A phenylalanine on one of the target's helices sat at the center of this site, with loops and charged side chains around it. The target was a DUF1284 domain-containing protein from Bacilli, and the binder a 65-residue minibinder. Every structure and every shift in binding here came from prediction, with nothing measured.

Target sequence: MIHLRGHHLLCLVGYRGMGYSEEYVENMTRIHRQLRARPTTLVRLVKGIDHLCEKYPNSGEYHCLSEEIFNQDAYIAEKLGIQIGQLVPWFEVERRLKKYIQPTDIATICENCSWRSYGVCEEGMERIHKGISLFDV

Starting binder: QRLPDSELDLRFIQTEEAAERAWDIYERYRAEHPDLFEGVDPYDLHSDRAFELIARAIREYLAAQ

Folding the sequences together gives this model.
Amino acid sequence: MIHLRGHHLLCLVGYRGMGYSEEYVENMTRIHRQLRARPTTLVRLVKGIDHLCEKYPNSGEYHCLSEEIFNQDAYIAEKLGIQIGQLVPWFEVERRLKKYIQPTDIATICENCSWRSYGVCEEGMERIHKGISLFDV
Amino acid sequence: QRLPDSELDLRFIQTEEAAERAWDIYERYRAEHPDLFEGVDPYDLHSDRAFELIARAIREYLAAQ
Repeated sequence: MIHLRGHHLLCLVGYRGMGYSEEYVENMTRIHRQLRARPTTLVRLVKGIDHLCEKYPNSGEYHCLSEEIFNQDAYIAEKLGIQIGQLVPWFEVERRLKKYIQPTDIATICENCSWRSYGVCEEGMERIHKGISLFDV
Repeated sequence: QRLPDSELDLRFIQTEEAAERAWDIYERYRAEHPDLFEGVDPYDLHSDRAFELIARAIREYLAAQ
């Protein structure tokens, strides 16, 4: 099963093979490919460090633990109705993203995200709303 | 607000083994009912139609146990 924090649910939907380092990209691509190939894969919603944070450069002590990121995680979890520690198959995560988060909400939700300016999360959410699977990375 | 078409029984999918079984149930259902999947991307489970089909497959499987 894959451990994910709230805002990483959105990052995976928008993911197109770009990231902070080769090691980060390799890990995120591996997780993304599994979710795309096996949408019944179990996800556990976690607080703080998750399986993507493990490969973040300088491993998460100051970026992944910032109050701003925790607030973003909590907001997304609340919008989706998923509680910390809850096990949810990835396809149900995608379904809730489609029902409860609009592509136009990304500017507000992810205003401090490093990747926001590239528009990748907004495009990913547009695909979710059109019924198109995750990107082929 | 309640989501009437979202009554998928997530109690079935509580372990990694159950998650793999859920996928196998869906694949078998798709093989048995190819007409139901005409024009449907079976990997796009956030679409209303694909979601309905996996939910139906799991409900029918559980009812037959």

At the outset, binder residues L8, I13, L45, F51 and I54 surrounded that phenylalanine, target F91. Each candidate was built on and compared with the working design, meaning the best one so far.

The first candidate, I13R/E20R, ranked worse. Binder loop residue I13 had rested against target P89 and F91, while E20 on helix 2 grazed target R38. Arginine plausibly suited neither a nonpolar patch nor a positive neighbor, but the variant could not be placed reliably.

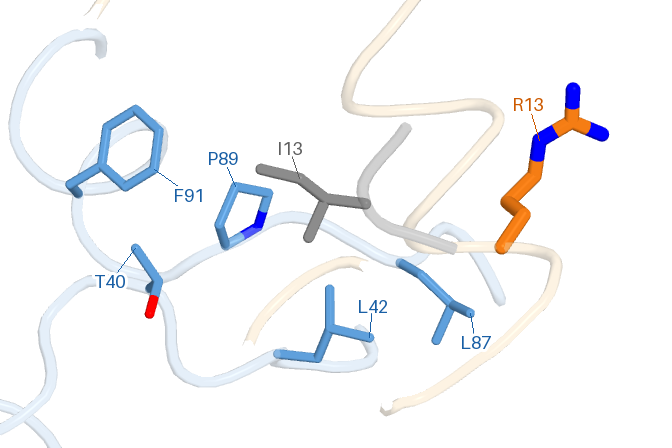
I13R overlaid on the earlier pose near target P89 and F91, with the old side chain gray, the new one orange and target residues blue. In every panel, a dashed line is a polar contact in that particular model; only those that persist from model to model count as bonds in the text.

Q1V/S6E/I13M was also inferior by the score, and its binding mode was uncertain. Binder Q1 had lacked a steady partner and S6 only brushed target R95, so trading the branched I13 for flexible methionine was the likeliest cause, though not isolated.

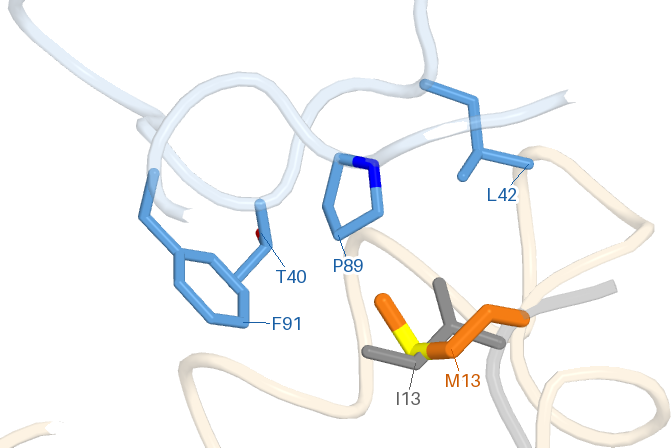
I13M beside target T40, L42, P89 and F91.

With H46S, the modelled interface deteriorated. This binder loop histidine had nestled among target E94, I128, G131 and I132, hydrogen bonding to E94 and the I132 backbone. Serine was probably too short to fill that space, and no dependable pose emerged.

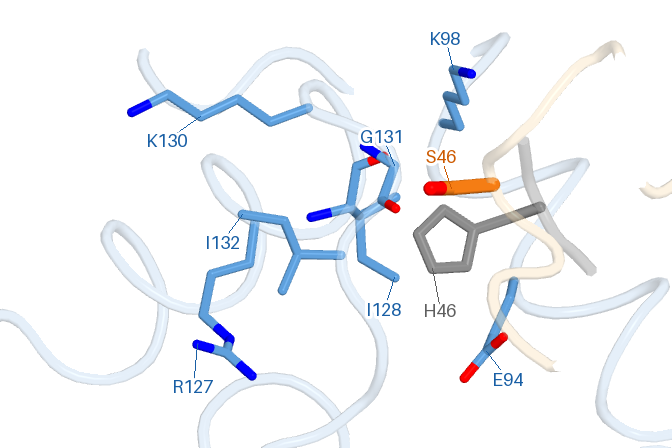
H46S overlaid on the earlier pose, among target E94, I128, G131 and I132.

A19G/D48E was predicted to bind more weakly, with no clear placement. The backbone of binder A19 had hydrogen bonded to target T40, and D48 on helix 3 had skimmed target K98. Glycine can make the same bond but may have loosened helix 2.

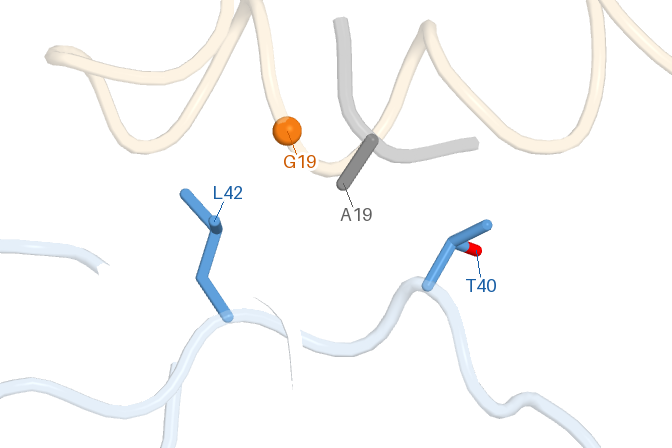
A19G next to target T40 and L42.

D5P/L10S/F51Y ranked worse and left the pose in doubt. On binder helix 1, D5 had formed a salt bridge with target K99 and L10 had covered target P89 and E92, while F51 on helix 3 met target F91 and R95. Proline cannot form that bridge and serine offers little nonpolar surface, but the blame could not be divided.

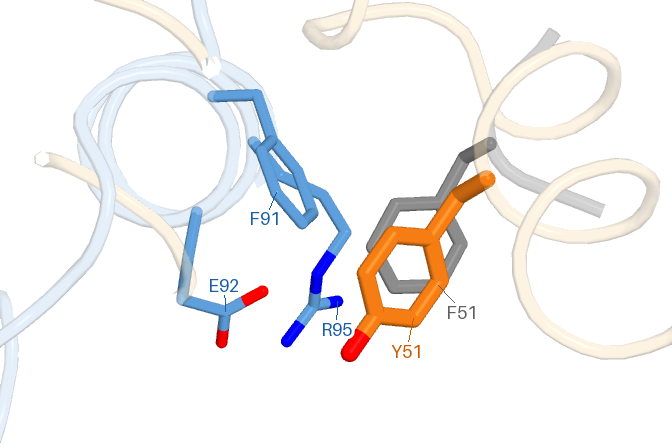
F51Y overlaid on the earlier pose, by target F91, E92 and R95.

A19Q/D48W scored as inferior. Both binder side chains grew, one beside target T40 and the other near target K98. Crowding was possible, although the model was too uncertain to show it.

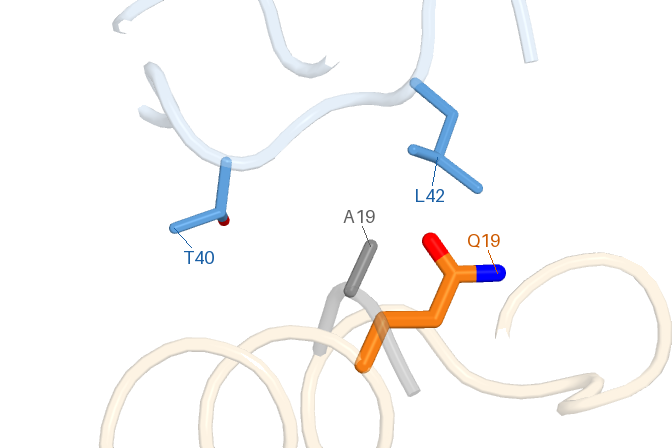
A19Q with target T40 and L42.

E16G alone weakened predicted binding and gave no trustworthy pose. Binder E16, on helix 2, had lain against target M1 and hydrogen bonded to its backbone. Removing the side chain presumably cost both interactions, and perhaps some helix stability.

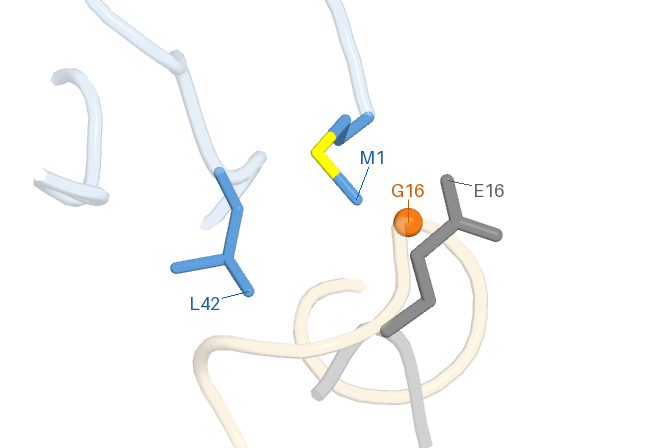
E16G near target M1 and L42.

Under L3W/L8M, the modelled interface deteriorated. Binder L3, in the opening loop, had just reached target K99 and Y100, whereas L8 leaned on target F91. Either replacement might have disturbed how helix 1 sat, but the new contacts were unresolved.

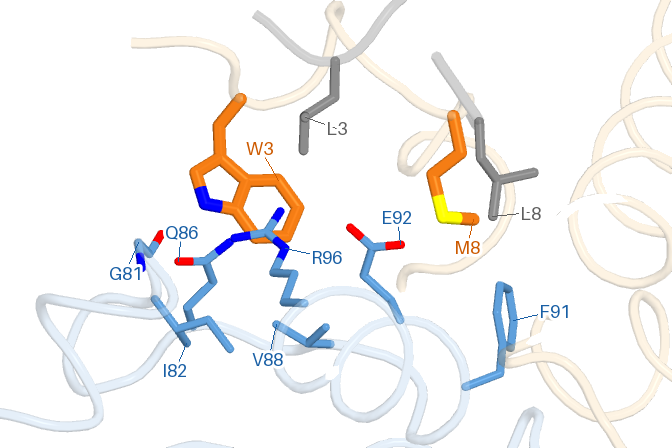
L3W/L8M overlaid on the earlier pose, near target V88, F91, E92 and R96.

E16K/E20F ranked worse, again without a settled pose. Lysine cannot accept hydrogen bonds as glutamate does, which may have broken the link to target M1. The phenylalanine also removed a negative charge near target R38.

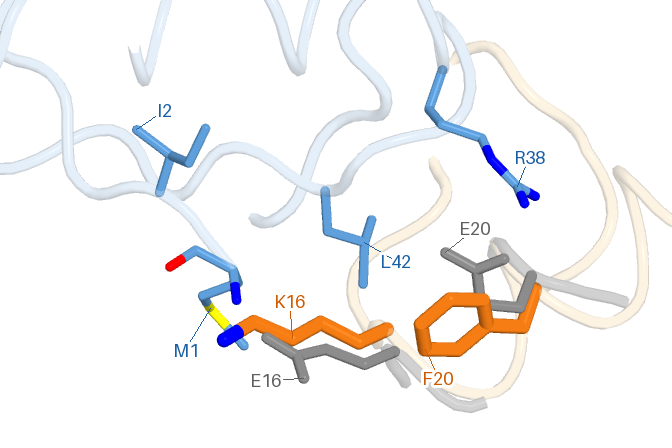
E16K/E20F overlaid on the earlier pose, with target M1, R38 and L42.

E20Q/R30K/D44N was inferior by the score. Binder E20 had been marginal at target R38, R30 had no stable contact, and loop residue D44 lay against target I132. Those contacts did not explain the cost of such mild mutations, and the new placement was unreliable.

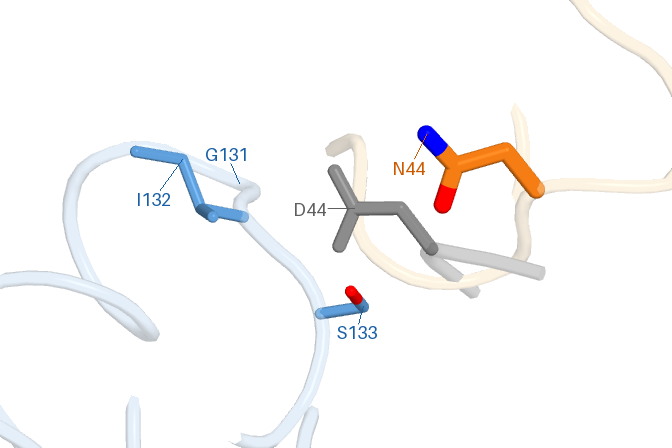
D44N beside target G131, I132 and S133.

D44N/D48I was predicted to bind far more tightly and became the working design. Where D44 had met only target I132, N44 fitted against G131, I132 and S133 and hydrogen bonded to the G131 backbone, something an amide can do as a donor. Binder I48 made no lasting contact.

The pose also shifted. Binder L10 reached target F91, Y43 met target A37, and Q14 bonded to the backbone of target L87. Meanwhile binder L8 left F91, and L10 and I13 left target P89. Since D44N had also appeared in a losing candidate, its benefit seemed to depend on the accompanying mutations.

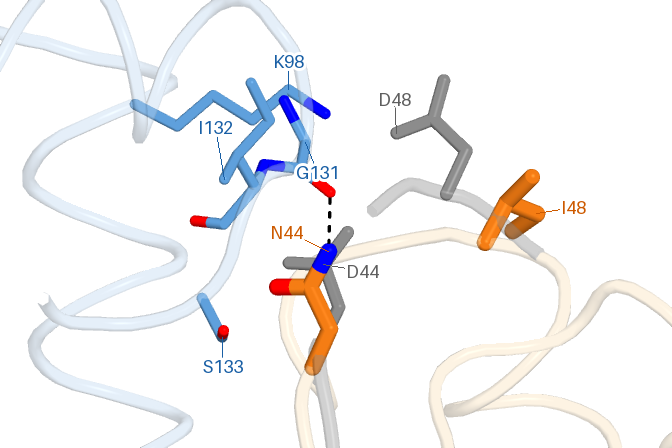
D44N/D48I with target K98, G131, I132 and S133.

Q14M ranked far worse, and no credible pose remained. Methionine lacks the amide that probably tied this binder loop to the backbone of target L87, which could explain the drop.

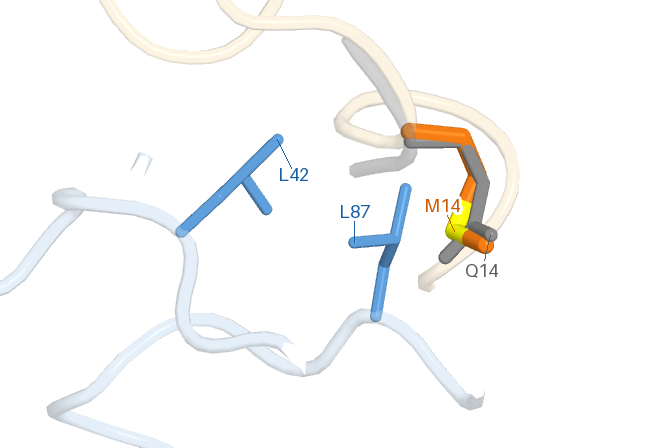
Q14M near target L42 and L87.

With E20N/F51Y/I54L, the modelled interface improved, and all three were carried forward. On binder helix 3, F51 had by then been touching only target F91, while Y51 reached R95 too. Position 54 went from grazing target T40 to lying against F91, and N20 stayed at the fringe of target R38. Binder I13 gained contact with F91 and A19 with target L42, though the Q14 hydrogen bond disappeared. Fuller enclosure of F91 was a reasonable explanation, without crediting any single mutation.

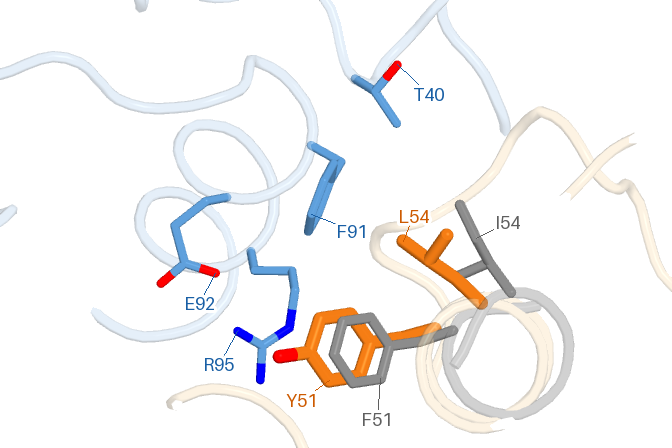
F51Y/I54L with target T40, F91 and R95.

D9L was superior by the score and joined the working design. The aspartate on binder helix 1 had no consistent partner, whereas leucine settled against target F91, probably burying more of the ring. Binder L10 moved from F91 back to target P89, I13 picked up target T40, and N44 gained packing against target G131, while A19 lost target L42.

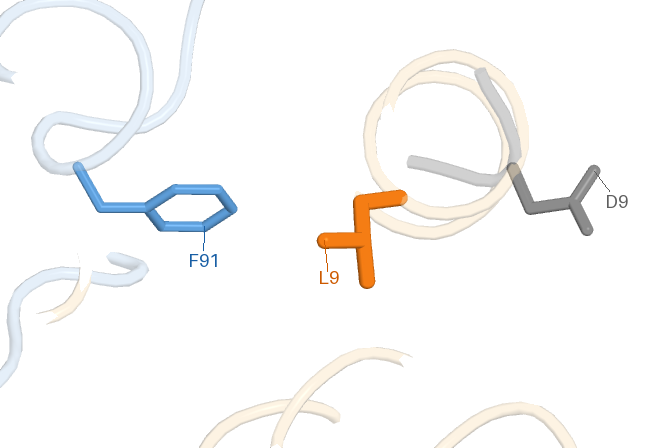
D9L beside target F91.

I13V/N20S/L45I was predicted to bind more weakly. Binder I13 had spanned target T40, L42, P89 and F91, but the shorter valine kept only L42 and P89. S20 preserved the hydrogen bonds that N20 by then made to target R38, and I45 still met target P39 and F91. That pointed to lost packing at position 13, which a new bond from binder H46 to target E94 apparently did not offset.

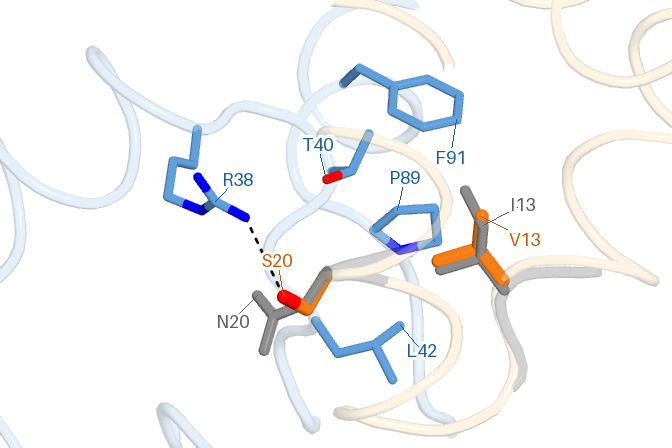
I13V/N20S with target R38, T40, L42, P89 and F91.

N20H left the ranking essentially unchanged and was not kept. Asparagine had hydrogen bonded to target R38 through both backbone and side chain, and histidine retained only the side-chain bond. This suggested some latitude among neutral polar residues.

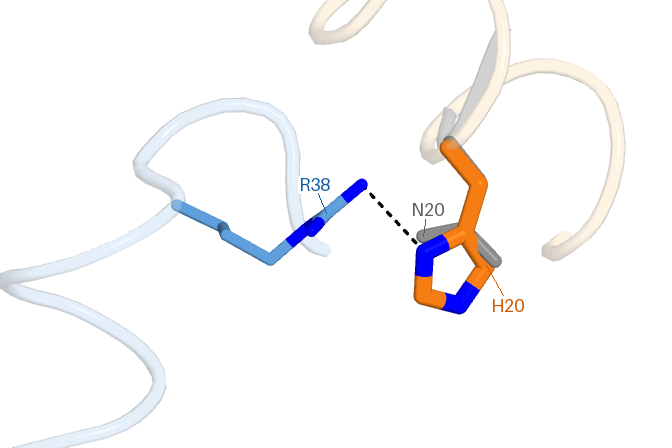
N20H next to target R38.

Q14F/N20E/A22Y made the modelled interface deteriorate sharply. Binder Q14 had only light contact with target L42 and L87, as did A22 with target T40, so the aromatic rings may not have fitted. Glutamate also replaced the asparagine bonded to target R38. With the pose undetermined, these effects could not be separated.

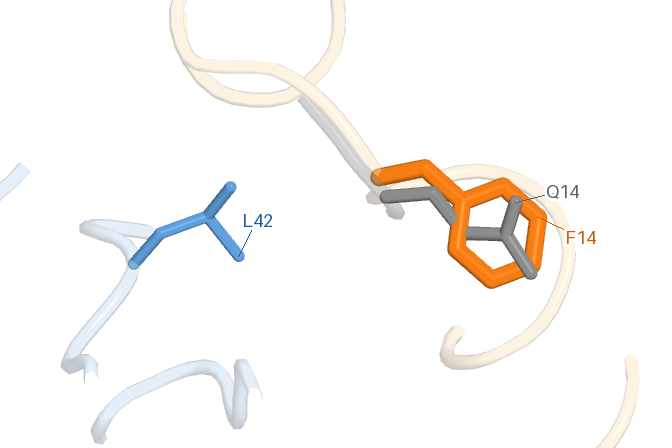
Q14F beside target L42.

T15I/Y51I ranked far worse and could not be positioned with confidence. Binder loop residue T15 had scarcely reached target L42, but Y51 had lain against target F91 and R95 and hydrogen bonded to R95. Losing its ring and hydroxyl was the more likely cause.

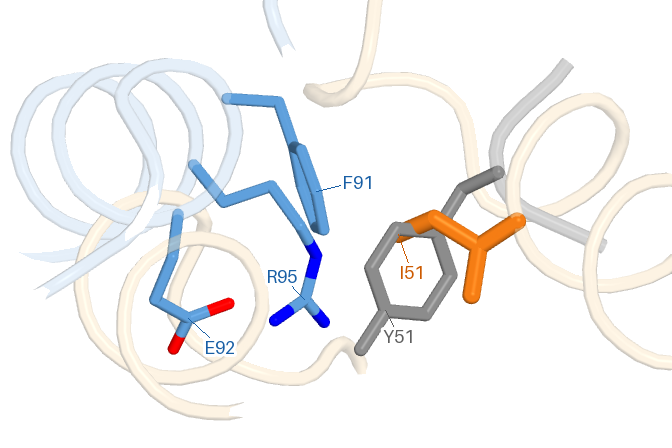
Y51I overlaid on the earlier pose, by target F91, E92 and R95.

The best design overall carried D9L/E20N/D44N/D48I/F51Y/I54L. It ranked far better than the start, and its interface was predicted with confidence.

Final binder: QRLPDSELLLRFIQTEEAANRAWDIYERYRAEHPDLFEGVDPYNLHSIRAYELLARAIREYLAAQ

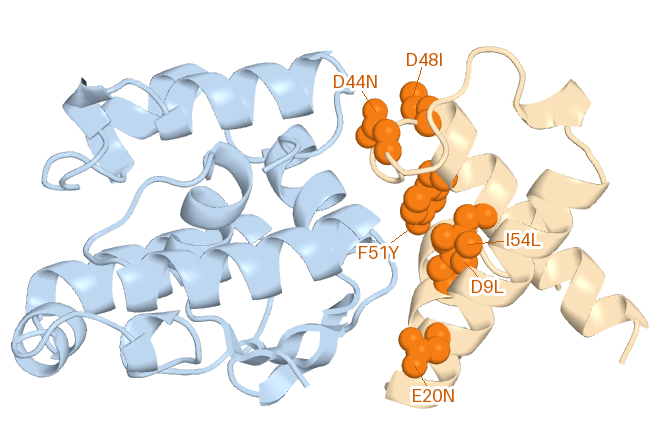
The final complex, with the target pale blue, the binder pale orange and side chains that differ from the start as orange spheres.

For this target, the predictions favored a nonpolar collar around F91, built from binder L9, I13, L45, Y51 and L54, with the tyrosine also bonding to target R95. Binder L10 and W23 extended the packing over target P89 and the R38 to T40 loop. At the rim they favored polar side chains on the binder: E16 for the target M1 backbone, asparagine or histidine at 20 for target R38, N44 for the target G131 backbone, and H46 for the backbones of target I128 and I132. Binder D24 added a salt bridge to R38.

The predictions disfavored trimming binder E16 or H46, and putting methionine at 14. Less certainly, since these came in combinations, they also disfavored replacing I13 or A19, adding aromatic bulk at 14 and 22, and giving up the ring at 51.